Engineer: What is the target, and what are we starting from?

Analyst: The target is a PIN domain-containing protein from Bacteria; many PIN domains are nucleases that cut RNA. The binder is a nanobody. Both chains are numbered sequentially as shown, so binder numbers don't follow an antibody scheme.

Target sequence: MRVVFDTTLLVAAARSIRGASYALLARLPDPAFQTVISVAVFTEYRAVLLRPENLRHRTAHEAEGFLDFLISTSQLQEVYFRWRPALPDPDDDLILELAVAARCRYIVTHNLRDFQGADQWGIATVTPGDFLKLIQKTT

Starting design: QVQLQESGGGLVQPGGSLRLSCAASGTDDELIFMGWYRQAPGKERELVASIYNNKKTTYAESVEGRFTISRDNVKNTLYLQMNSLKPEDTAMYYCRDFFLGSWGQGTQVTVSS

Here is the predicted structure of the unmutated complex.
Amino acid sequence: MRVVFDTTLLVAAARSIRGASYALLARLPDPAFQTVISVAVFTEYRAVLLRPENLRHRTAHEAEGFLDFLISTSQLQEVYFRWRPALPDPDDDLILELAVAARCRYIVTHNLRDFQGADQWGIATVTPGDFLKLIQKTT
Amino acid sequence: QVQLQESGGGLVQPGGSLRLSCAASGTDDELIFMGWYRQAPGKERELVASIYNNKKTTYAESVEGRFTISRDNVKNTLYLQMNSLKPEDTAMYYCRDFFLGSWGQGTQVTVSS
Repeated sequence: MRVVFDTTLLVAAARSIRGASYALLARLPDPAFQTVISVAVFTEYRAVLLRPENLRHRTAHEAEGFLDFLISTSQLQEVYFRWRPALPDPDDDLILELAVAARCRYIVTHNLRDFQGADQWGIATVTPGDFLKLIQKTT
Repeated sequence: QVQLQESGGGLVQPGGSLRLSCAASGTDDELIFMGWYRQAPGKERELVASIYNNKKTTYAESVEGRFTISRDNVKNTLYLQMNSLKPEDTAMYYCRDFFLGSWGQGTQVTVSS
């Protein structure tokens, strides 16, 4: 199944190795699911992870190494359309546009409210914890 | 706190081999993104090799084909197999967890005839 990781998942993993967000990154690549990215979403990932408050003790080189790994394990999806605006936060529109274009089954996010309405396109929103439980049952 | 301890350094002649180990403690969780750095006297630390949990590896151009990074997830231990060692490989070698930013104390490798 194809899924999109919201940026909140990456930030949470950067804060703690004990949470579901880190556990999901530790599974990549995994036959149970395929992460997808677009140029716009990856640009957002990079911008957020390189902020001083998220980088913390890491060097920029190390953060870029992780981002390169994330590209190498993800499917690149081209997105040729944009919605104006579809969600309360325009940055969340990038995530939803990718999920629709790639026909993803899930958006994995800590902010479920931000993706209300995604079910119109047959896309479920789930927390990292619930998604981890879901893929552990199938494997 | 995660603690990293390097071992396996020493004195070796050119063309020789060493295997470095990095044992991780202070966590029950796997450390998913780790690497080896080295620092020669008067130089900055440089990345030598990295490994992501599912065996995606990278190498510095100067060591590719000679060094092999590997990992034992059961023992939570990172390895660096160094073959065909050269005098320019002389440095203090450090392991690092890239995600949490933890460093080891280092192990000295000296390649000298």

Engineer: How does the starting design sit?

Analyst: It covers a mostly helical face of the target. In CDR1, the backbones of Glu30 and Ile32 hydrogen-bond to target Tyr22, and Phe33 rests on target Gly65 and Phe66. In CDR2, the side chains of Tyr52 and Asn53 hydrogen-bond to the target backbone at Leu25 and Ala26, while Tyr52 also covers Phe66 and Phe69. In CDR3, Arg96 forms a salt bridge with target Glu62, Phe99 fills a pocket lined by Ala13, Tyr22, Leu25 and Phe66, and Leu100 touches Ile17. These structures, like every change in binding discussed here, are computed predictions, not measurements.

Engineer: The first step makes three edits: Y52F and N53F in CDR2, and L100P in CDR3. What happens?

Analyst: The trio ranks far worse, so the starting design remains the best design so far. No reliable placement emerges for the new side chains, so only the old contacts can guide us. Phenylalanine cannot make the side-chain hydrogen bonds that Tyr52 and Asn53 gave to the target backbone, which probably hurts. The share due to L100P is unknown.

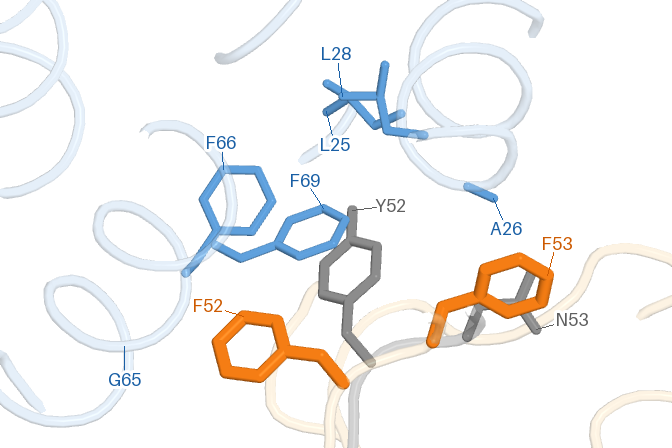
Close-up of Y52F and N53F, with the old side chains gray, the new ones orange, and target residues including Leu25, Ala26, Phe66 and Phe69 blue. The close-ups each come from a single predicted structure, whose polar contacts are dashed; only those that persist from model to model count as bonds in the text.

Engineer: The next step stays in CDR3, with R96N and F99W. Does the pair help?

Analyst: No, it is predicted to bind far more weakly, and the best design so far is unchanged. Again the new pose is unreliable. Arg96 pairs its positive charge with target Glu62, and neutral asparagine cannot, which is a likely cost. Whether tryptophan suits the pocket around target Tyr22 and Phe66 can't be judged from this pair.

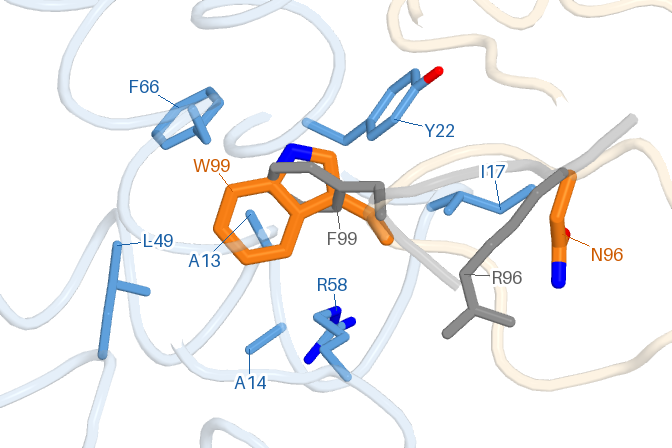
Close-up of F99W and R96N with target residues including Ala13, Tyr22, Arg58 and Phe66.

Engineer: Now E30V in CDR1 and Y52R in CDR2. How do they fare?

Analyst: Together they are computed to be unfavorable, and the best design so far stands. The new contacts can't be read with confidence. Tyr52 lies over target Phe66 and Phe69, and swapping its aromatic ring for a charged, flexible arginine probably suits those rings less well. Glu30 touches the target through its backbone, so the effect of E30V is harder to infer.

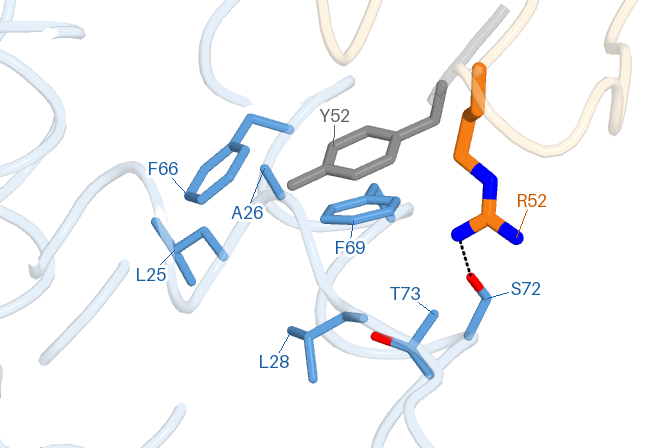
Close-up of Y52R with target residues including Leu25, Phe66 and Phe69.

Engineer: The next step combines E30R and F33Q in CDR1 with F98P in CDR3. Better or worse?

Analyst: It ranks better and becomes the best design so far. The side chain of Arg30 now hydrogen-bonds to the target backbone at Ala26 and Arg27, where Glu30 used only its own backbone; arginine's length may help it reach. Gln33 loses Phe33's contact with Gly65 and Phe66, while Pro98 still touches Glu62 and adds Arg58. The three edits arrive together, so none earns the credit alone.

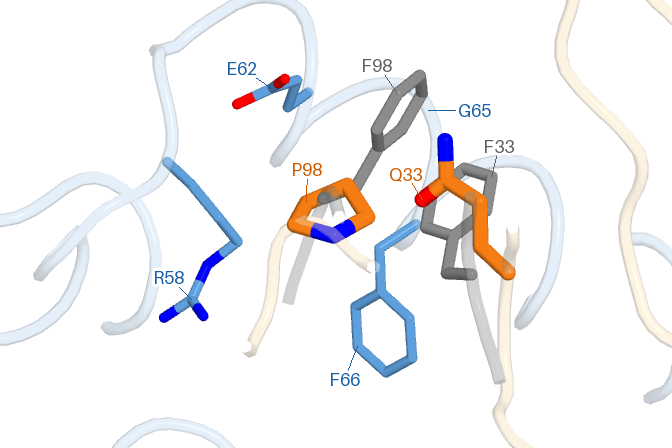
Close-up of F98P and F33Q with target residues Arg58, Glu62, Gly65 and Phe66.

Engineer: From there, the step edits CDR2 alone: Y52F, N53D and N54Y. What is the outcome?

Analyst: This version is predicted to bind worse, so it is set aside. Phe52 keeps its place over target Phe66 and Phe69 but loses the side-chain hydrogen bond to the backbone of Gly65. Asp53 gives up the bond to Ala26's backbone, and Tyr54 loses Asn54's contacts with Pro29, Phe69, Ser72 and Thr73. Losing polar contacts is the likeliest reason, even though Lys56 gains a salt bridge with target Asp68.

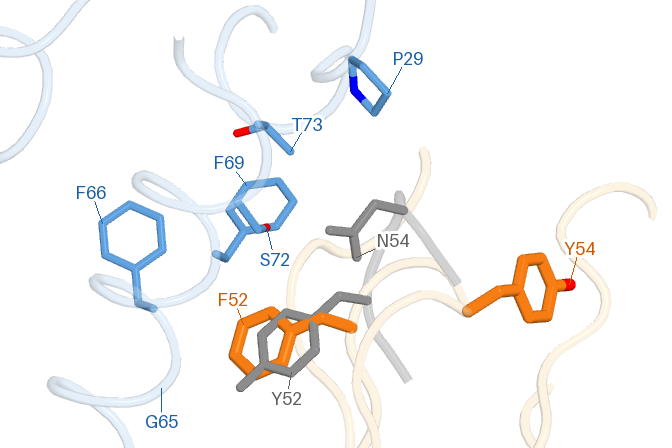
Close-up of Y52F and N54Y with target residues including Pro29, Gly65, Phe69 and Ser72.

Engineer: Next come I32H in CDR1, N53I in CDR2 and P98K in CDR3. Do they improve matters?

Analyst: They rank far worse, and the best design so far holds. The modelled pose is too uncertain to show what replaces the old contacts. Ile32 is buried among target Tyr22, Leu25, Ala26, Phe66 and Phe69, so a more polar histidine is probably a poor match. N53I also removes a side chain that hydrogen-bonds to Ala26's backbone. P98K puts a positive charge near target Glu62, but its own effect can't be separated.

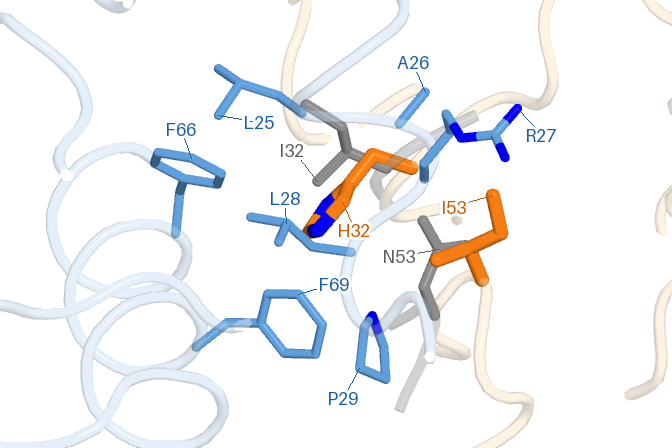
Close-up of I32H and N53I with target residues including Leu25, Ala26, Phe66 and Phe69.

Engineer: This step touches all three loops: G26L in CDR1, N53E in CDR2 and G101L in CDR3. What does the prediction say?

Analyst: Far weaker binding is predicted, and nothing is carried forward. No trustworthy pose is available. Gly26 and Gly101 only graze target Arg18 and His57, so bulky leucines may crowd places where the chains run close. Asn53 has the more substantial role, bonding to Ala26's backbone and resting on Phe69, but the data don't say which edit costs most.

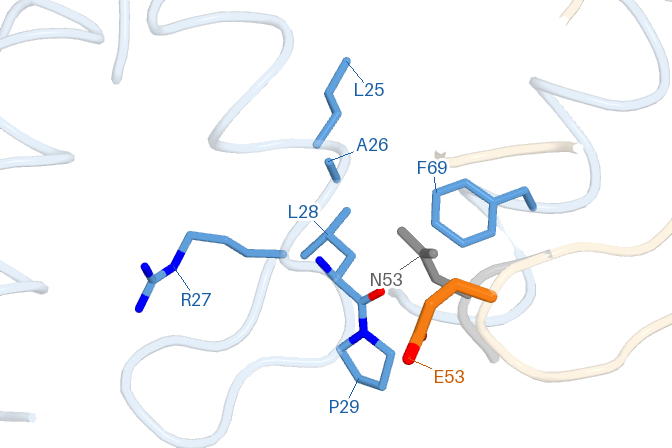
Close-up of N53E with target residues including Leu25, Ala26, Leu28 and Phe69.

Engineer: Now G26K, Y52K and G101M, again one edit per loop. How does that rank?

Analyst: Far worse; the best design so far stays. Lys52 still reaches Phe69 but loses Tyr52's contact with Gly65, including the hydrogen bond to its backbone. Lysine has no aromatic ring to lay against target Phe69, a plausible cost. Met101 gains contact with His57, yet Arg96 loses its hydrogen bond to that residue's backbone. Lys26 finds no lasting partner.

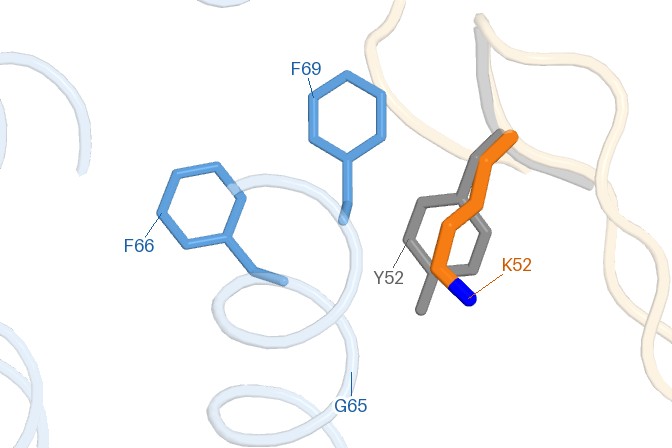
Close-up of Y52K with target residues Gly65, Phe66 and Phe69.

Engineer: The next edits are R30V in CDR1 and F99Q in CDR3. Any gain?

Analyst: None: the pair is computed to be very unfavorable, and the best design so far remains. Val30 merely brushes Tyr22 and Ala26, without Arg30's hydrogen bonds. Gln99 does form new ones, to the backbone of Ala13, Ala14 and Ser16, but gives up contact with Phe66. A polar side chain is probably a poor replacement for an aromatic one in this largely greasy pocket.

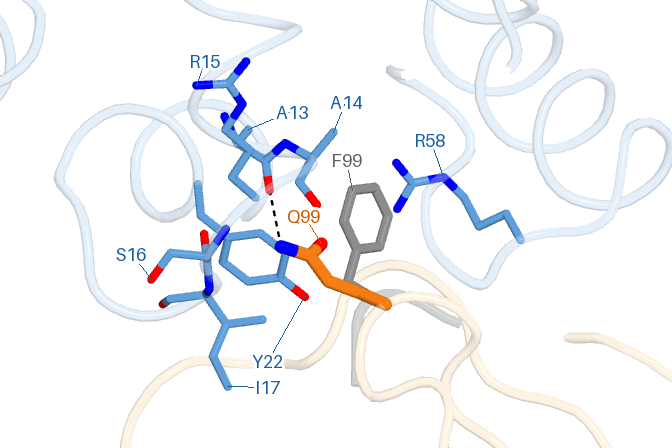
Close-up of F99Q with target residues including Ala13, Ala14, Ser16 and Tyr22.

Engineer: Then R30Q in CDR1, with R96Y and L100Q in CDR3. What becomes of those?

Analyst: The design ranks worse and is dropped. Gln30, shorter than arginine, loses the hydrogen bonds to the backbone of Ala26 and Arg27, perhaps because it can't reach. Tyr96 keeps its side-chain bond to the backbone of His57, and Gln100 keeps touching Ile17 while its backbone bonds to His57. The visible losses therefore center on position 30, though the other edits may contribute.

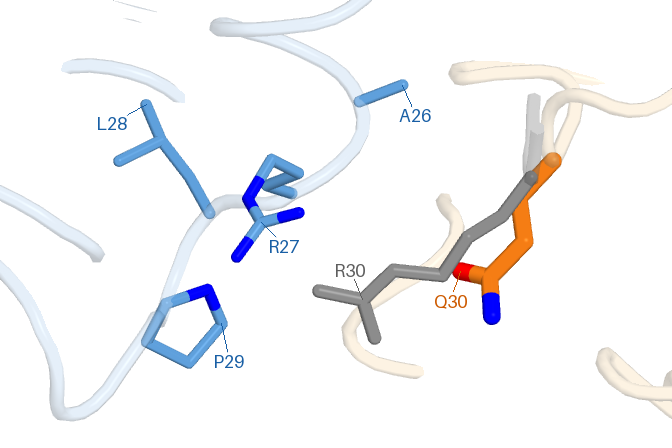
Close-up of R30Q with target residues Ala26, Arg27, Leu28 and Pro29.

Engineer: This step rewrites neighboring CDR3 positions: P98E, F99W and L100E. What is the effect?

Analyst: It is predicted to bind far better and becomes the best design so far. Trp99 stays in the pocket, adds contact with Leu25, and hydrogen-bonds to the target backbone at Ala13; its larger aromatic surface is a plausible advantage. Glu100 still touches Ile17. Glu98, however, sits near target Glu62, which has the same charge. F99W also appeared beside R96N in a far weaker design, so tryptophan alone doesn't guarantee a gain, and here the credit is shared.

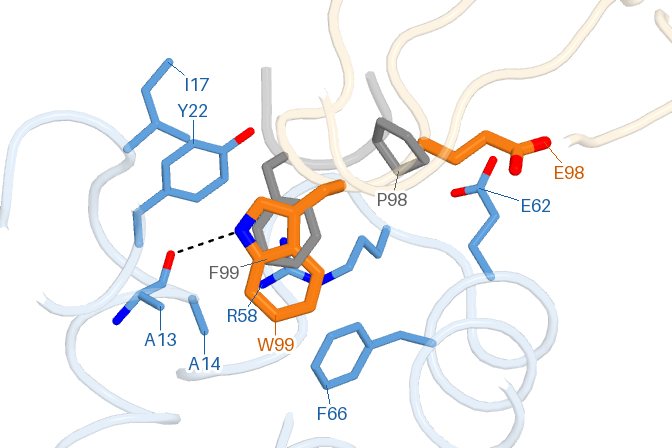
Close-up of F99W and P98E with target residues including Ala13, Tyr22, Arg58, Glu62 and Phe66.

Engineer: Building on that, L31K in CDR1 and E98P in CDR3. Where does this land?

Analyst: It ranks better, so both edits are kept in the new best design so far. Pro98 still touches target Glu62, but without the negative charge; removing that repulsion probably helps. Lys31, like Leu31, has only a light contact with Tyr22, so its contribution is unclear.

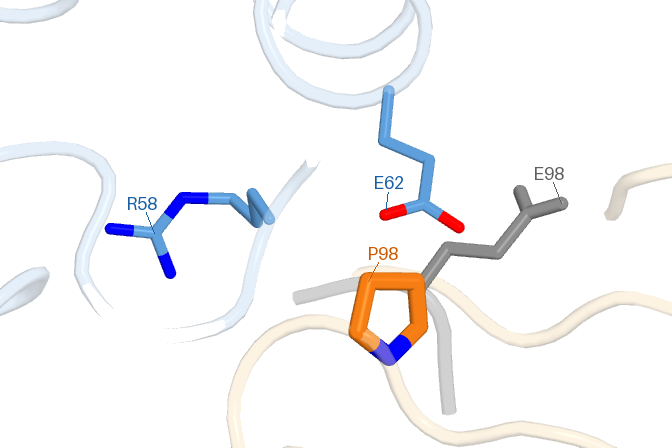
Close-up of E98P with target residues Arg58 and Glu62.

Engineer: Now three CDR1 edits: K31F, I32L and Q33F. Do they suit the site?

Analyst: Apparently not: they are predicted to bind far more weakly, and the best design so far is kept. Leu32 preserves Ile32's contacts and even adds Phe69, while Phe31 touches Tyr22 as lightly as before. Phe33 loses Gln33's hydrogen bond to the backbone of Glu62, which a phenylalanine side chain cannot make. That fits the direction, but the contacts don't fully explain so large a drop.

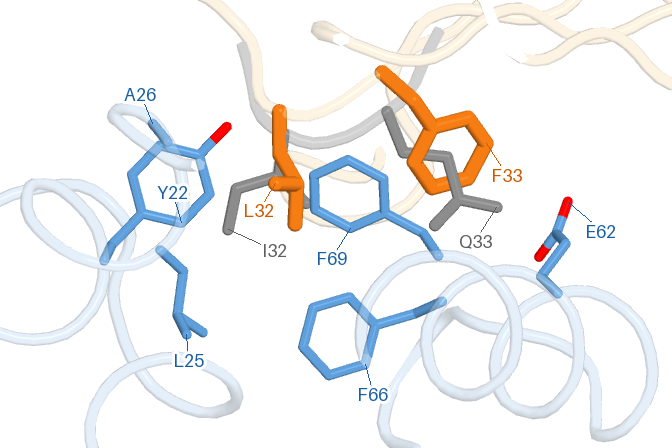
Close-up of I32L and Q33F with target residues including Tyr22, Leu25, Glu62 and Phe66.

Engineer: The next step is Y52W and N53S in CDR2, plus R96K in CDR3. These look like fairly close relatives. Are they tolerated?

Analyst: The set ranks far worse, and the best design so far is untouched. Trp52 no longer touches Phe66. Ser53 keeps a bond to Leu28's backbone but loses the one to Leu25's, probably because it is shorter than asparagine. Lys96 retains both the salt bridge with Glu62 and the bond to His57's backbone, so even a modest swap there comes with some lost packing.

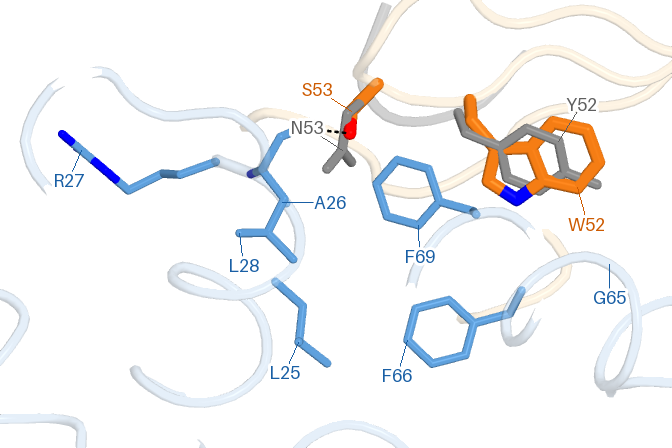
Close-up of N53S and Y52W with target residues including Leu25, Leu28, Gly65 and Phe66.

Engineer: What about R30Y in CDR1 with P98N in CDR3?

Analyst: This pair is computed to be far less favorable, so neither edit is kept. Tyr30 gains a backbone hydrogen bond to Tyr22 and leaves Arg27, whose positive charge lies close to Arg30's. Asn98 loses contact with Glu62, though its backbone bonds to His57. Gln33's bond to Glu62's backbone also disappears. With gains and losses mixed, the contacts don't account for the size of the drop.

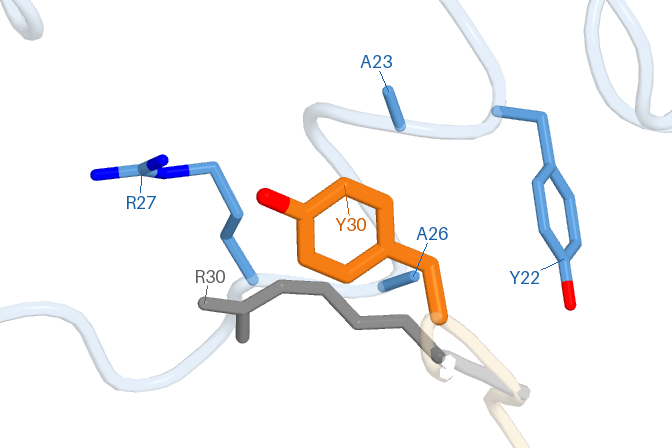
Close-up of R30Y with target residues Tyr22, Ala23, Ala26 and Arg27.

Engineer: And K56R in CDR2, with R96F and G101V in CDR3?

Analyst: They rank far worse, and the best design so far stands. Arg56 forms a salt bridge with target Asp68 but leaves Phe69. Val101 adds contact with His57. Phe96, however, only skims His57 and Glu62, and being uncharged it can't form Arg96's salt bridge; that loss probably outweighs the gains.

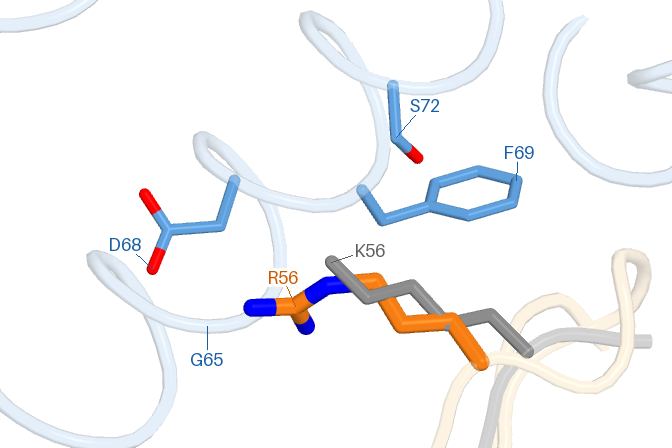
Close-up of K56R with target residues Gly65, Asp68, Phe69 and Ser72.

Engineer: Which design finishes best overall?

Analyst: The one with K31 and P98 added to the tryptophan design. Relative to the start it carries E30R, L31K, F33Q, F98P, F99W and L100E, and it is predicted to bind far better.

Final design: QVQLQESGGGLVQPGGSLRLSCAASGTDDRKIQMGWYRQAPGKERELVASIYNNKKTTYAESVEGRFTISRDNVKNTLYLQMNSLKPEDTAMYYCRDPWEGSWGQGTQVTVSS

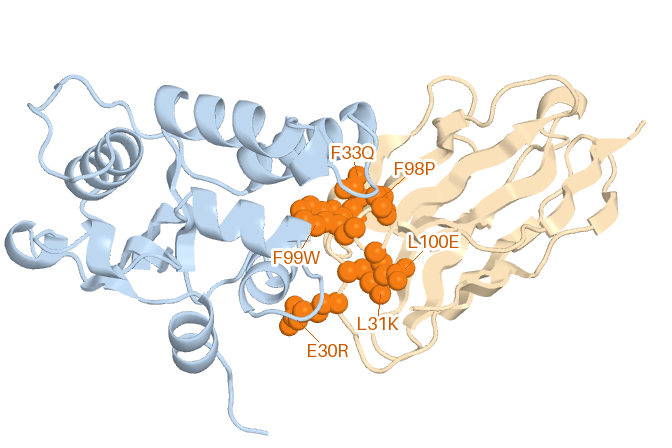
The whole final complex, target pale blue and binder pale orange, with the side chains that differ from the start as orange spheres.

Engineer: So what does this target want from a binder?

Analyst: The predictions favor a large aromatic at position 99, where Trp99 fills the pocket formed by target Ala13, Ala14, Tyr22, Arg58 and Phe66; polar glutamine there belongs to a far weaker design. They favor arginine at 96, facing Glu62, since every replacement tried appears in a losing set. In CDR2, they favor Tyr52 over Gly65, Phe66 and Phe69, and Asn53 bonding to the backbone of Leu25 and Leu28.

In CDR1, Ile32 suits the greasy patch around Tyr22, Leu25 and Phe66. Gln33 suits the backbone of Glu62, and Arg30 ranks ahead of the valine, glutamine and tyrosine sets. Proline at 98 looks preferable to a negative charge beside Glu62. Glu100 is acceptable next to Ile17, though its own value is untested.

Avoid trading Tyr52 for a charged side chain, removing the charge at 96, or adding bulk at Gly26 and Gly101. An extra salt bridge is no guarantee either, as K56R shows. Almost all of this comes from edits made together, so treat each position as a strong hint, and test single changes before relying on it.